Interviewer: A loop arginine sits right beside a methionine at this site on RelE, the mRNA-degrading endonuclease of a Streptosporangiaceae RelBE toxin-antitoxin system. Our binder is an antibody Fv.

The target sequence is: MSEYERAPFELVVGAAARRAISDKLPADIAVGAVEFITSALLENPYRVGKELHEPLTGVHSARLMRDWRILYEIHDEQEPREVHILDIRHRADAYQRR

The starting design is: VH: QVQLVQSGAEVKKPGSSVKVSCKASGGNFRKYDISWVRQAPGQGLEWMGWIDPGDGDTNYAQKFQGRVIITADESSNTAYMELNSLKSEDTAVYYCAKPLPSYYDSSSSSSDDDGDIWGQGTMVTVSS VL: DIVLTQTPLSLPVSLGDQASISCRSSQSLLGSFASSYLHWYLQKPGQSPKLLIYKVSNRFSGVPDRFSGSGSGTDFTLKISRVEAEDLGVYFCSQENYQATLTFGAGTKLELK

Backbone model:
Amino acid sequence: MSEYERAPFELVVGAAARRAISDKLPADIAVGAVEFITSALLENPYRVGKELHEPLTGVHSARLMRDWRILYEIHDEQEPREVHILDIRHRADAYQRR
Amino acid sequence: QVQLVQSGAEVKKPGSSVKVSCKASGGNFRKYDISWVRQAPGQGLEWMGWIDPGDGDTNYAQKFQGRVIITADESSNTAYMELNSLKSEDTAVYYCAKPLPSYYDSSSSSSDDDGDIWGQGTMVTVSS
Amino acid sequence: DIVLTQTPLSLPVSLGDQASISCRSSQSLLGSFASSYLHWYLQKPGQSPKLLIYKVSNRFSGVPDRFSGSGSGTDFTLKISRVEAEDLGVYFCSQENYQATLTFGAGTKLELK
């Protein structure tokens, strides 16, 4: 099946990511996160980030500016395909635990 | 206050490499990116890439991908930019810079320590 | 990739004039976040660039209030209400994308008539 025939990814935003957007992120970073996860990240989640190593195997990380990281999973084996946004963290804390 | 001091001017032959250093003093080296920007004589500014000294991650401008290597040494608070396969058009002043952090907000900060800081520049001349 | 187009490339002035420099971004389609990370620098002869305005309209520390920035979407403007001799030099706009890659405009040289 060619790529253009598949339904686009659907977005699922987890509770930690929702709290970050609503409560924890600086306001302009929260706006940027929403714009990014609903556009470039959702359009091609494999290109905009990278899969992490143990103990976070299966989790992907994309940069938001210099200081923020978006952690997500790609559920490509199902229909509809989904991208699950797990958390949005400052770079200092991004990879410590899930 | 953060200061960035760069290594001295260099004269290179075509085909060789150059490695410019950028030593940071003050501030927390792990907490900010270092960018490299060059300027050919009489020309504008051209971003080459950045490094996150905390995790070693880099991002390079497409034009320099494959020719530039940016590294950092936390123990000496020094970033490096290496450009290989030099040509005459690589003659330029090379700057390192600590850009404003992306969380910087005009209403919340007046500290110059978190500001936009540039090194003094390093002239690299590639002759013949 | 973002392309920033500055106009004019050369701006001759007399001291005391008002000056206006335009920067147009190629990426109007990215939304409000990317356009808000538009900055202005001044580079005086023999010096490193210095930040003047960050995030469209915010004056950096120590920048006189005769400098102002404005704009939205793809169109941005730097204004100097009364040009002084120390304001002469080359002005660059710059913009960051979501991954903090930088693009610079070609520059506008502010010079005496």
């Amino acid at each position: 099946m060619s790529e253009y025939e598949r339904a686009p990814f659907e977005l699922v935003v987890g509770a930690a990511a929702r709290r970050a957007i609503s409560d924890k992120l600086p306001a302009d970073i929260a706006v940027g996160a929403v714009e990014f996860i609903t556009s470039a990240l959702l359009e091609n989640p494999y290109r905009v980030g990278k899969e992490l190593h143990e103990p976070l195997t299966g989790v992907h990380s994309a940069r938001l500016m210099r200081d923020w990281r978006i952690l997500y999973e790609i559920h490509d084996e199902q229909e509809p395909r989904e991208v699950h946004i797990l958390d949005i963290r400052h770079r200092a804390d991004a990879y410590q635990r899930r | 206050q953060v200061q960035l001091v760069q290594s001295g001017a260099e004269v290179k032959k075509p085909g060789s490499s150059v490695k410019v250093s950028c030593k940071a003093s003050g501030g927390n080296f792990r907490k900010y990116d270092i960018s490299w920007v060059r300027q050919a004589p009489g020309q504008g500014l051209e971003w080459m890439g950045w490094i996150d000294p905390g995790d070693g991650d880099t991002n390079y401008a497409q034009k320099f991908q494959g020719r530039v290597i940016i590294t950092a040494d936390e123990s000496s608070n020094t970033a490096y930019m290496e450009l290989n396969s030099l040509k005459s058009e690589d003659t330029a002043v090379y700057y390192c810079a600590k850009p404003l952090p992306s969380y910087y907000d005009s209403s919340s900060s007046s500290s110059d320590d978190d500001g936009d800081i540039w090194g003094q520049g390093t002239m690299v001349t590639v002759s013949s | 990739d973002i392309v920033l187009t500055q106009t004019p490339l050369s701006l001759p002035v007399s001291l005391g004039d008002q000056a206006s420099i335009s920067c147009r971004s190629s990426q109007s389609l990215l939304g409000s976040f990317a356009s808000s990370y538009l900055h202005w620098y001044l580079q005086k002869p023999g010096q490193s660039p210095k930040l003047l305005i960050y995030k469209v309209s915010n004056r950096f520390s120590g920048v006189p209030d005769r400098f102002s920035g404005s704009g939205s979407g793809t169109d941005f403007t730097l204004k100097i209400s009364r040009v002084e001799a120390e304001d002469l030099g080359v002005y660059f706009c710059s913009q960051e994308n979501y991954q903090a890659t930088l693009t610079f405009g070609a520059g506008t040289k502010l010079e005496l008539k």

How do we name residues and judge mutations?

Designer: The loop pair is Met65 and Arg66. Target residues have no prefix, while H: and L: mark the antibody's heavy and light chains, each numbered sequentially. Every structure and outcome here is a computed prediction, not a measurement. Each design is compared with the current lead, initially the starting design.

Interviewer: What does H:D57F do in CDR-H2?

Designer: It is predicted to be harmful. H:Asp57 forms salt bridges with Lys50 and Arg63, which phenylalanine cannot do. The mutant has no reliable placement on the target, so lost charge pairing is only a likely explanation.

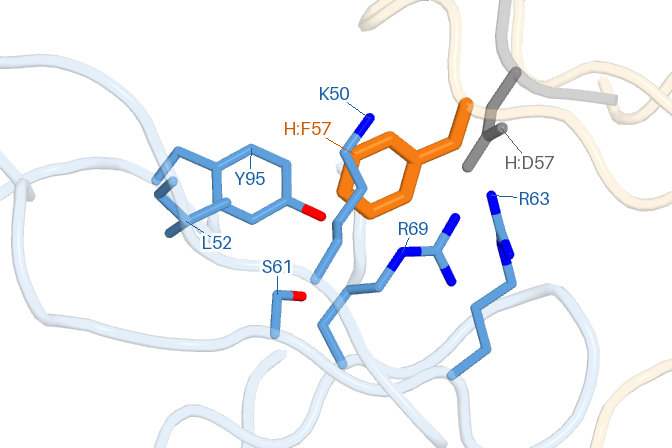
H:D57F near Lys50, Arg63 and Arg69, with the old side chain gray, the new one orange and target residues blue. Here and below, any dashes link polar atoms that lie close in one sampled model; the discussion ignores those that don't recur across predictions.

Interviewer: And L:Y37K in CDR-L1, with L:A100G in CDR-L3?

Designer: The pair is predicted to be harmful. L:Tyr37 hydrogen-bonds to Asp28 and rests against Met65, while L:Ala100 touches Met65 and Arg66. Both mutations could reduce the cover around the methionine, but the new binding mode is uncertain.

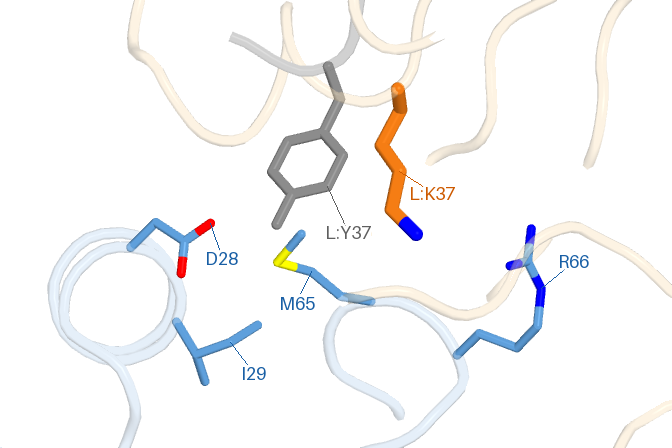
L:Y37K beside Asp28, Ile29 and Met65.

Interviewer: How about H:S102Q in CDR-H3, plus L:A100T?

Designer: Harmful as well, the prediction says. H:Ser102 hydrogen-bonds to Asp67 through both side chain and backbone. Glutamine may be too long for that, or threonine too bulky beside Met65 and Arg66. With no dependable complex, neither can be singled out.

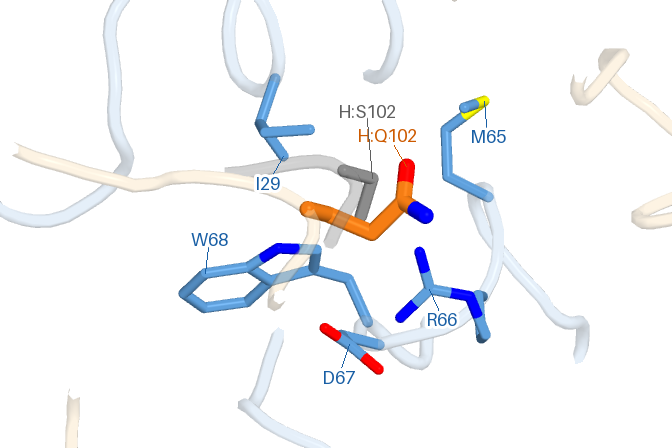
H:S102Q with Met65, Asp67 and Trp68.

Interviewer: What if H:D33P in CDR-H1 accompanies H:D57M?

Designer: That design is predicted to be harmful. H:Asp33 lies against Arg66 and pairs with Arg91, so two acids facing a basic surface disappear together. That plausibly matters, though the mutant's own contacts are unresolved.

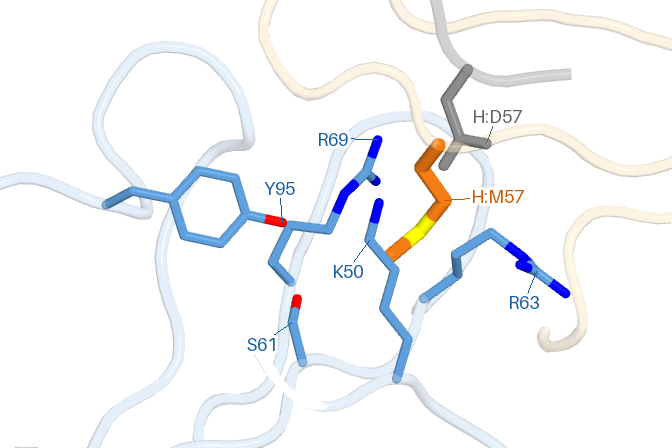
H:D57M near Lys50, Arg63 and Arg69.

Interviewer: What about H:L100V in CDR-H3?

Designer: It is predicted to be harmless, with no real gain. H:Leu100 hydrogen-bonds to Arg66 through its backbone, whereas valine only grazes that residue. The bond seems dispensable here, and the lead keeps leucine.

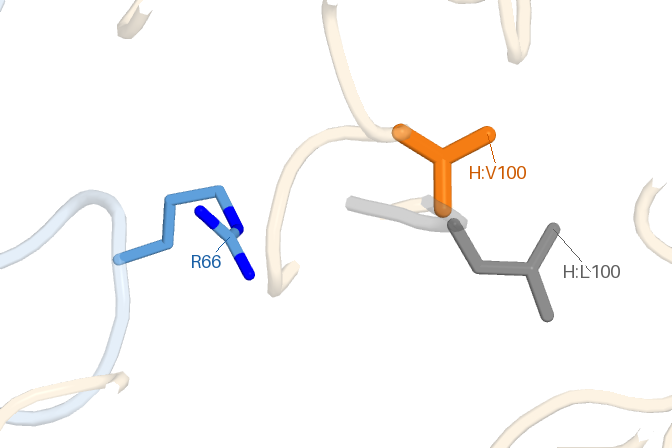
H:L100V next to Arg66.

Interviewer: And H:D33E on its own?

Designer: This mutation is predicted to be harmful. Glutamate keeps the charge that pairs with Arg91 but adds a methylene beside Arg66. The complex becomes uncertain, so I can only infer that reach matters as well as charge.

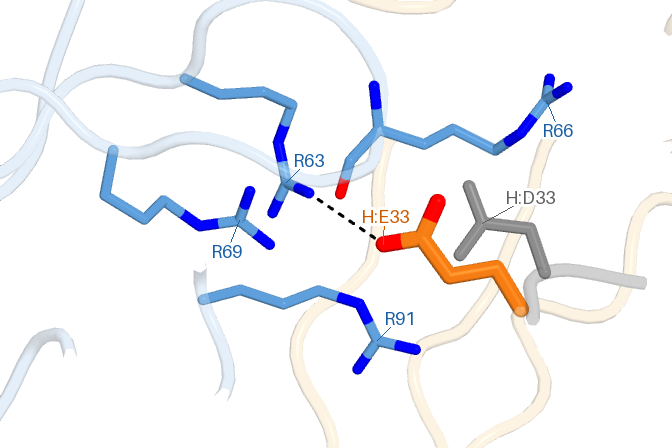
H:D33E among Arg63, Arg66, Arg69 and Arg91.

Interviewer: How does H:P99G in CDR-H3 fare with L:A100V?

Designer: The predicted effect is harmful. H:Pro99 and L:Ala100 both lie against Arg66. Glycine may loosen the loop and valine may crowd the target, but no trustworthy arrangement emerges to check either idea.

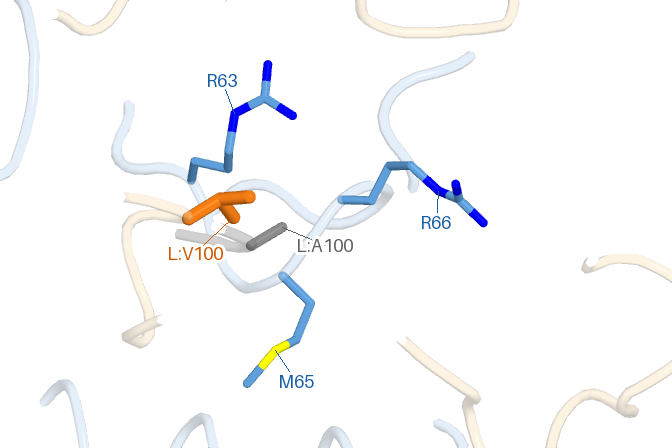
L:A100V with Arg63, Met65 and Arg66.

Interviewer: What happens with L:F33R in CDR-L1?

Designer: It is predicted to be harmful. L:Phe33 covers Met65 and the helix residues Asp28, Ile29 and Gly32. Arginine might seem a partner for Asp28, but this largely nonpolar patch probably suits a flat ring better. The mutant's position is unresolved.

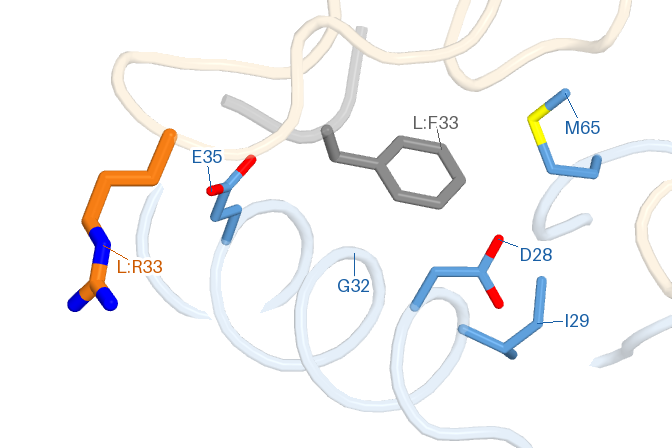
L:F33R, laid onto the earlier design's pose, near Asp28, Ile29, Gly32 and Met65.

Interviewer: And H:P99F with L:A34I in CDR-L1?

Designer: Together they are predicted to be helpful, and this becomes the current lead. L:Ala34 has no steady contact, while isoleucine reaches Met65, a good nonpolar match. H:Phe99 touches Arg66 less than proline does. Elsewhere, H:Trp50 settles against Arg66 and the H:Thr58 backbone bonds to Arg63, although H:Asp33 comes close to the like-charged Asp67. This design alone cannot divide the credit.

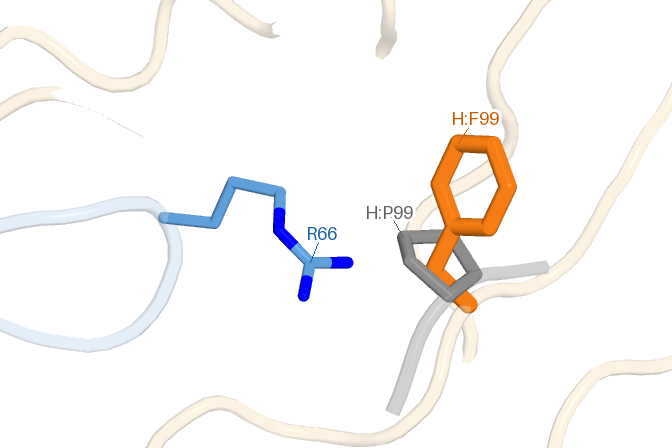
H:P99F beside Arg66.

Interviewer: What does H:D52Q do in CDR-H2?

Designer: It is predicted to be helpful, and joins the lead. H:Asp52 lies against Arg91 and forms a salt bridge with it. Glutamine stays against Arg91 and hydrogen-bonds to Arg69 and the Arg66 backbone. An amide can donate as well as accept hydrogen bonds, which may outweigh losing both that bridge and the one from H:Asp33 to Arg91.

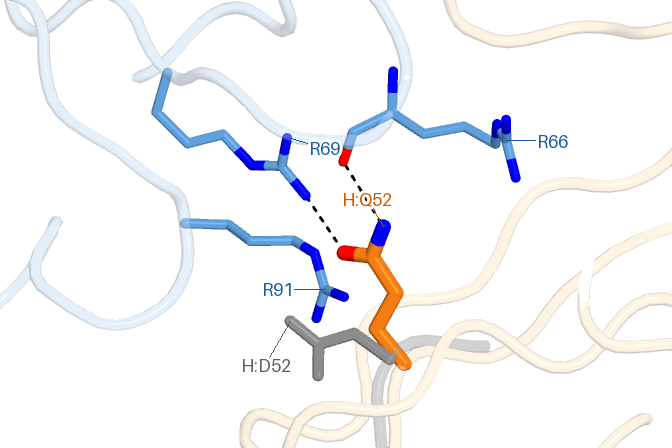
H:D52Q with Arg66, Arg69 and Arg91.

Interviewer: Suppose we combine the reversion H:F99P with L:A100G?

Designer: That combination is predicted to be harmful. Proline regains its contact with Arg66 and H:Ser102 settles against Asp67, but glycine only brushes Met65 and Arg66, where alanine sits snugly. Either mutation could be responsible.

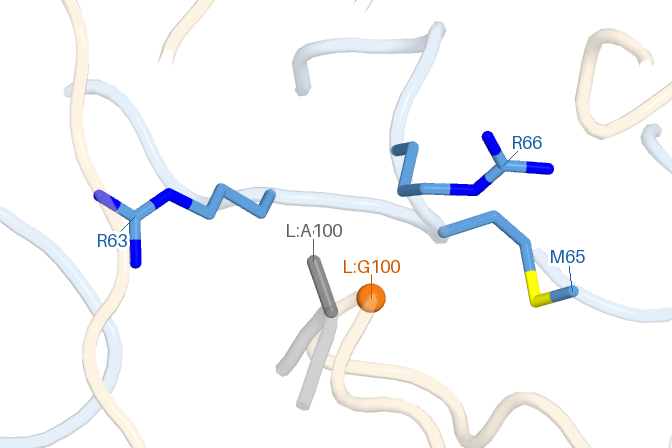
L:A100G near Arg63, Met65 and Arg66.

Interviewer: And L:A100G alone?

Designer: By itself it is predicted to be harmless, and the lead is unchanged. The same contacts with Met65 and Arg66 fade, so the methyl group appears dispensable. That points to H:F99P as the previous design's problem, although the contacts do not explain why phenylalanine is preferred.

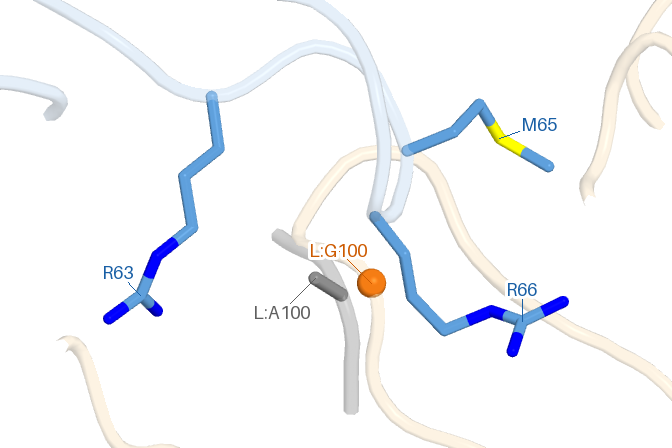
L:A100G with Arg63, Met65 and Arg66.

Interviewer: What about H:Y32R in CDR-H1, with L:Y37K?

Designer: This pair is predicted to be very harmful. The H:Tyr32 backbone bonds to Arg91, but arginine hardly meets it, perhaps through charge repulsion. L:Lys37 stays against Met65 and turns tyrosine's hydrogen bond with Asp28 into a salt bridge. H:Phe99 gains a backbone bond to Arg66, while H:Tyr103 loses contact with Trp68.

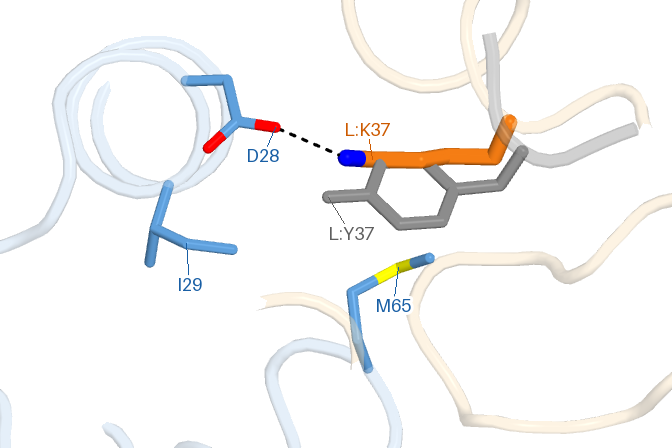
L:Y37K near Asp28, Ile29 and Met65.

Interviewer: How does L:Y37K do without a partner?

Designer: It is predicted to be harmful, though less so, which suggests H:Y32R adds damage of its own. Lysine again pairs with Asp28 and touches Met65, but H:Asp57 loses its bridge to Lys50. A flexible chain may support this spot less well than a ring does.

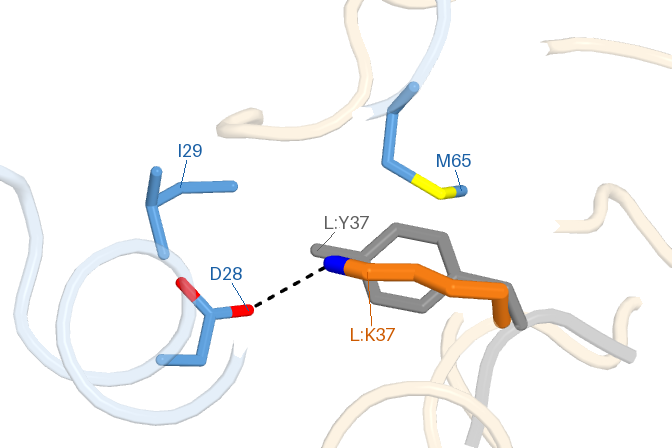
L:Y37K with Asp28, Ile29 and Met65.

Interviewer: And L:L30N in CDR-L1, together with L:E96Q in CDR-L3?

Designer: They are predicted to be helpful, and both enter the lead. L:Asn30, like leucine, only skims Glu35. L:Glu96 touches Met65 and holds Arg66 by a salt bridge and a hydrogen bond, whereas glutamine keeps just a faint touch on Met65.

The benefit may come from resettling elsewhere. The backbones of H:Phe99 and L:Ile34 now bond to Arg66 and Glu35 respectively, and L:Gln99 bonds to the Arg63 backbone. In exchange, H:Trp50 leaves Arg66, H:Asn59 loses a hydrogen bond to Arg63, and H:Ser102 loses its backbone bond to Asp67. Neither mutation can claim the gain alone.

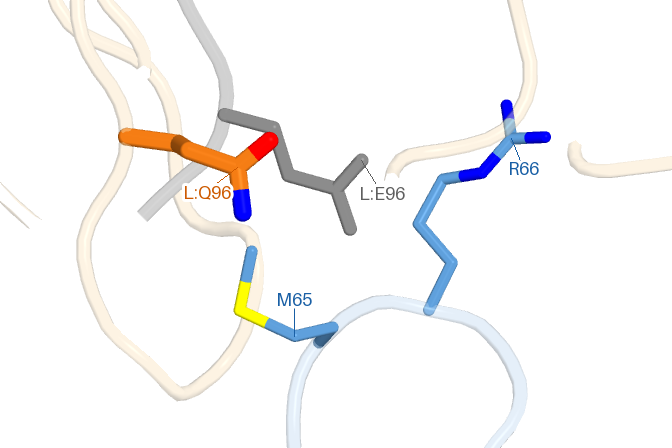
L:E96Q beside Met65 and Arg66.

Interviewer: What if H:Q52D is paired with L:Y37K?

Designer: The design is predicted to be harmful. Aspartate trades glutamine's hydrogen bonds for salt bridges with Arg66 and Arg91, and Arg63 switches partners from H:Asp57 and H:Thr58 to H:Asp33. L:Lys37 loses tyrosine's contact with Met65 and finds no steady replacement. Both substitutions run against earlier preferences, so both may contribute.

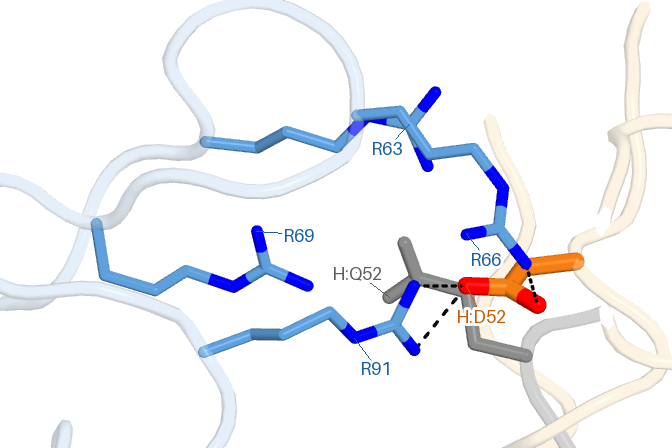
H:Q52D among Arg63, Arg66, Arg69 and Arg91.

Interviewer: How about H:N59R in CDR-H2, with L:N30L?

Designer: Harmful is the prediction here. H:Asn59 rests against Arg63, while arginine only brushes Arg47 and Val48, possibly pushed away by like charge. L:Leu30 makes no steady contact, and the backbone bonds from H:Phe99 and H:Leu100 to Arg66 vanish. The two effects cannot be separated.

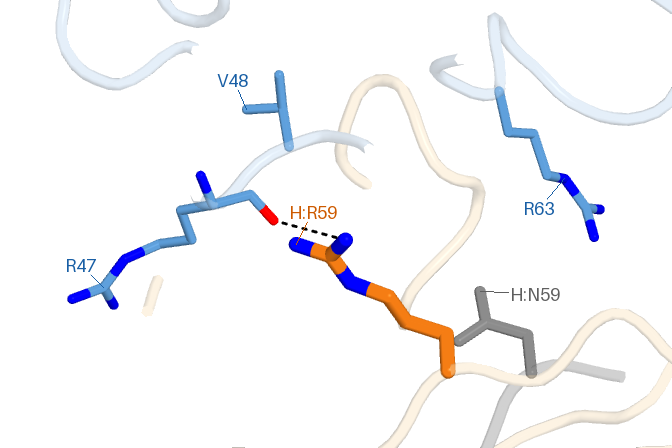
H:N59R near Arg47, Val48 and Arg63.

Interviewer: And H:Q52D with L:Q96A?

Designer: These are predicted to be very harmful. H:Asp52 again bridges to Arg66 and Arg91, and Arg63 again leaves H:Asp57 and H:Thr58 for H:Asp33. Alanine loses glutamine's faint contact with Met65. New backbone bonds from H:Arg30 and H:Lys31 to Arg66 do not compensate. The recurring shift suggests that H:Asp52 reorganizes the arginine cluster unfavorably, though L:Q96A may share the blame.

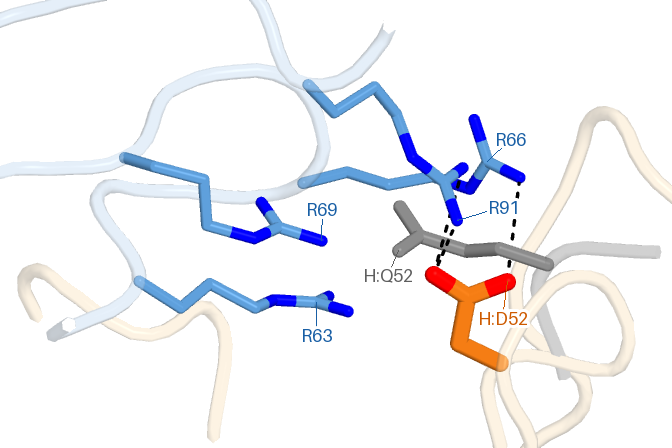
H:Q52D with Arg63, Arg66, Arg69 and Arg91.

Interviewer: Which design comes out best overall?

Designer: The one carrying H:D52Q, H:P99F, L:L30N, L:A34I and L:E96Q. It is predicted to be far better than the start, with moderate confidence in its modelled interface.

Its sequence is: VH: QVQLVQSGAEVKKPGSSVKVSCKASGGNFRKYDISWVRQAPGQGLEWMGWIQPGDGDTNYAQKFQGRVIITADESSNTAYMELNSLKSEDTAVYYCAKFLPSYYDSSSSSSDDDGDIWGQGTMVTVSS VL: DIVLTQTPLSLPVSLGDQASISCRSSQSLNGSFISSYLHWYLQKPGQSPKLLIYKVSNRFSGVPDRFSGSGSGTDFTLKISRVEAEDLGVYFCSQQNYQATLTFGAGTKLELK

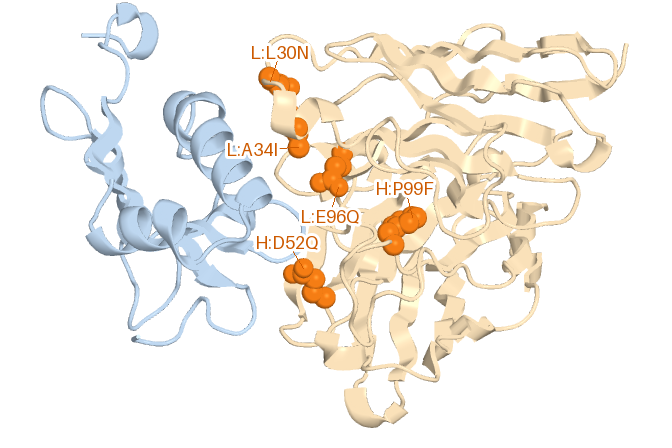
The whole final complex, with the target pale blue, the binder pale orange and side chains that differ from the start as orange spheres.

Interviewer: So what does this target want from a binder?

Designer: Facing the basic cluster of Lys50, Arg63, Arg66, Arg69 and Arg91, the predictions favor short acids at H:Asp33 and H:Asp57, with a neutral amide at H:Gln52. Arg66 is also held by backbone bonds from H:Phe99 and H:Leu100. Phenylalanine is favored over proline at H:99, while H:100 tolerates valine.

Around Met65 and the nearby helix, they favor rings at L:Phe33 and L:Tyr37. L:Ile34 adds nonpolar cover, though its benefit is seen only in combination, as is that of L:Asn30 and L:Gln96. L:Tyr98 and L:Lys55, neither of them varied, engage Glu35 and Asp28 respectively. Alanine or glycine suits L:100, where larger residues appear only in unfavorable pairs.

The predictions argue against lengthening or removing the two key acids, replacing the light-chain rings with positive side chains and, more tentatively, adding arginines opposite the basic cluster. Above all, they give no automatic reward for a salt bridge: several designs gain one and fare worse, while two give one up and improve.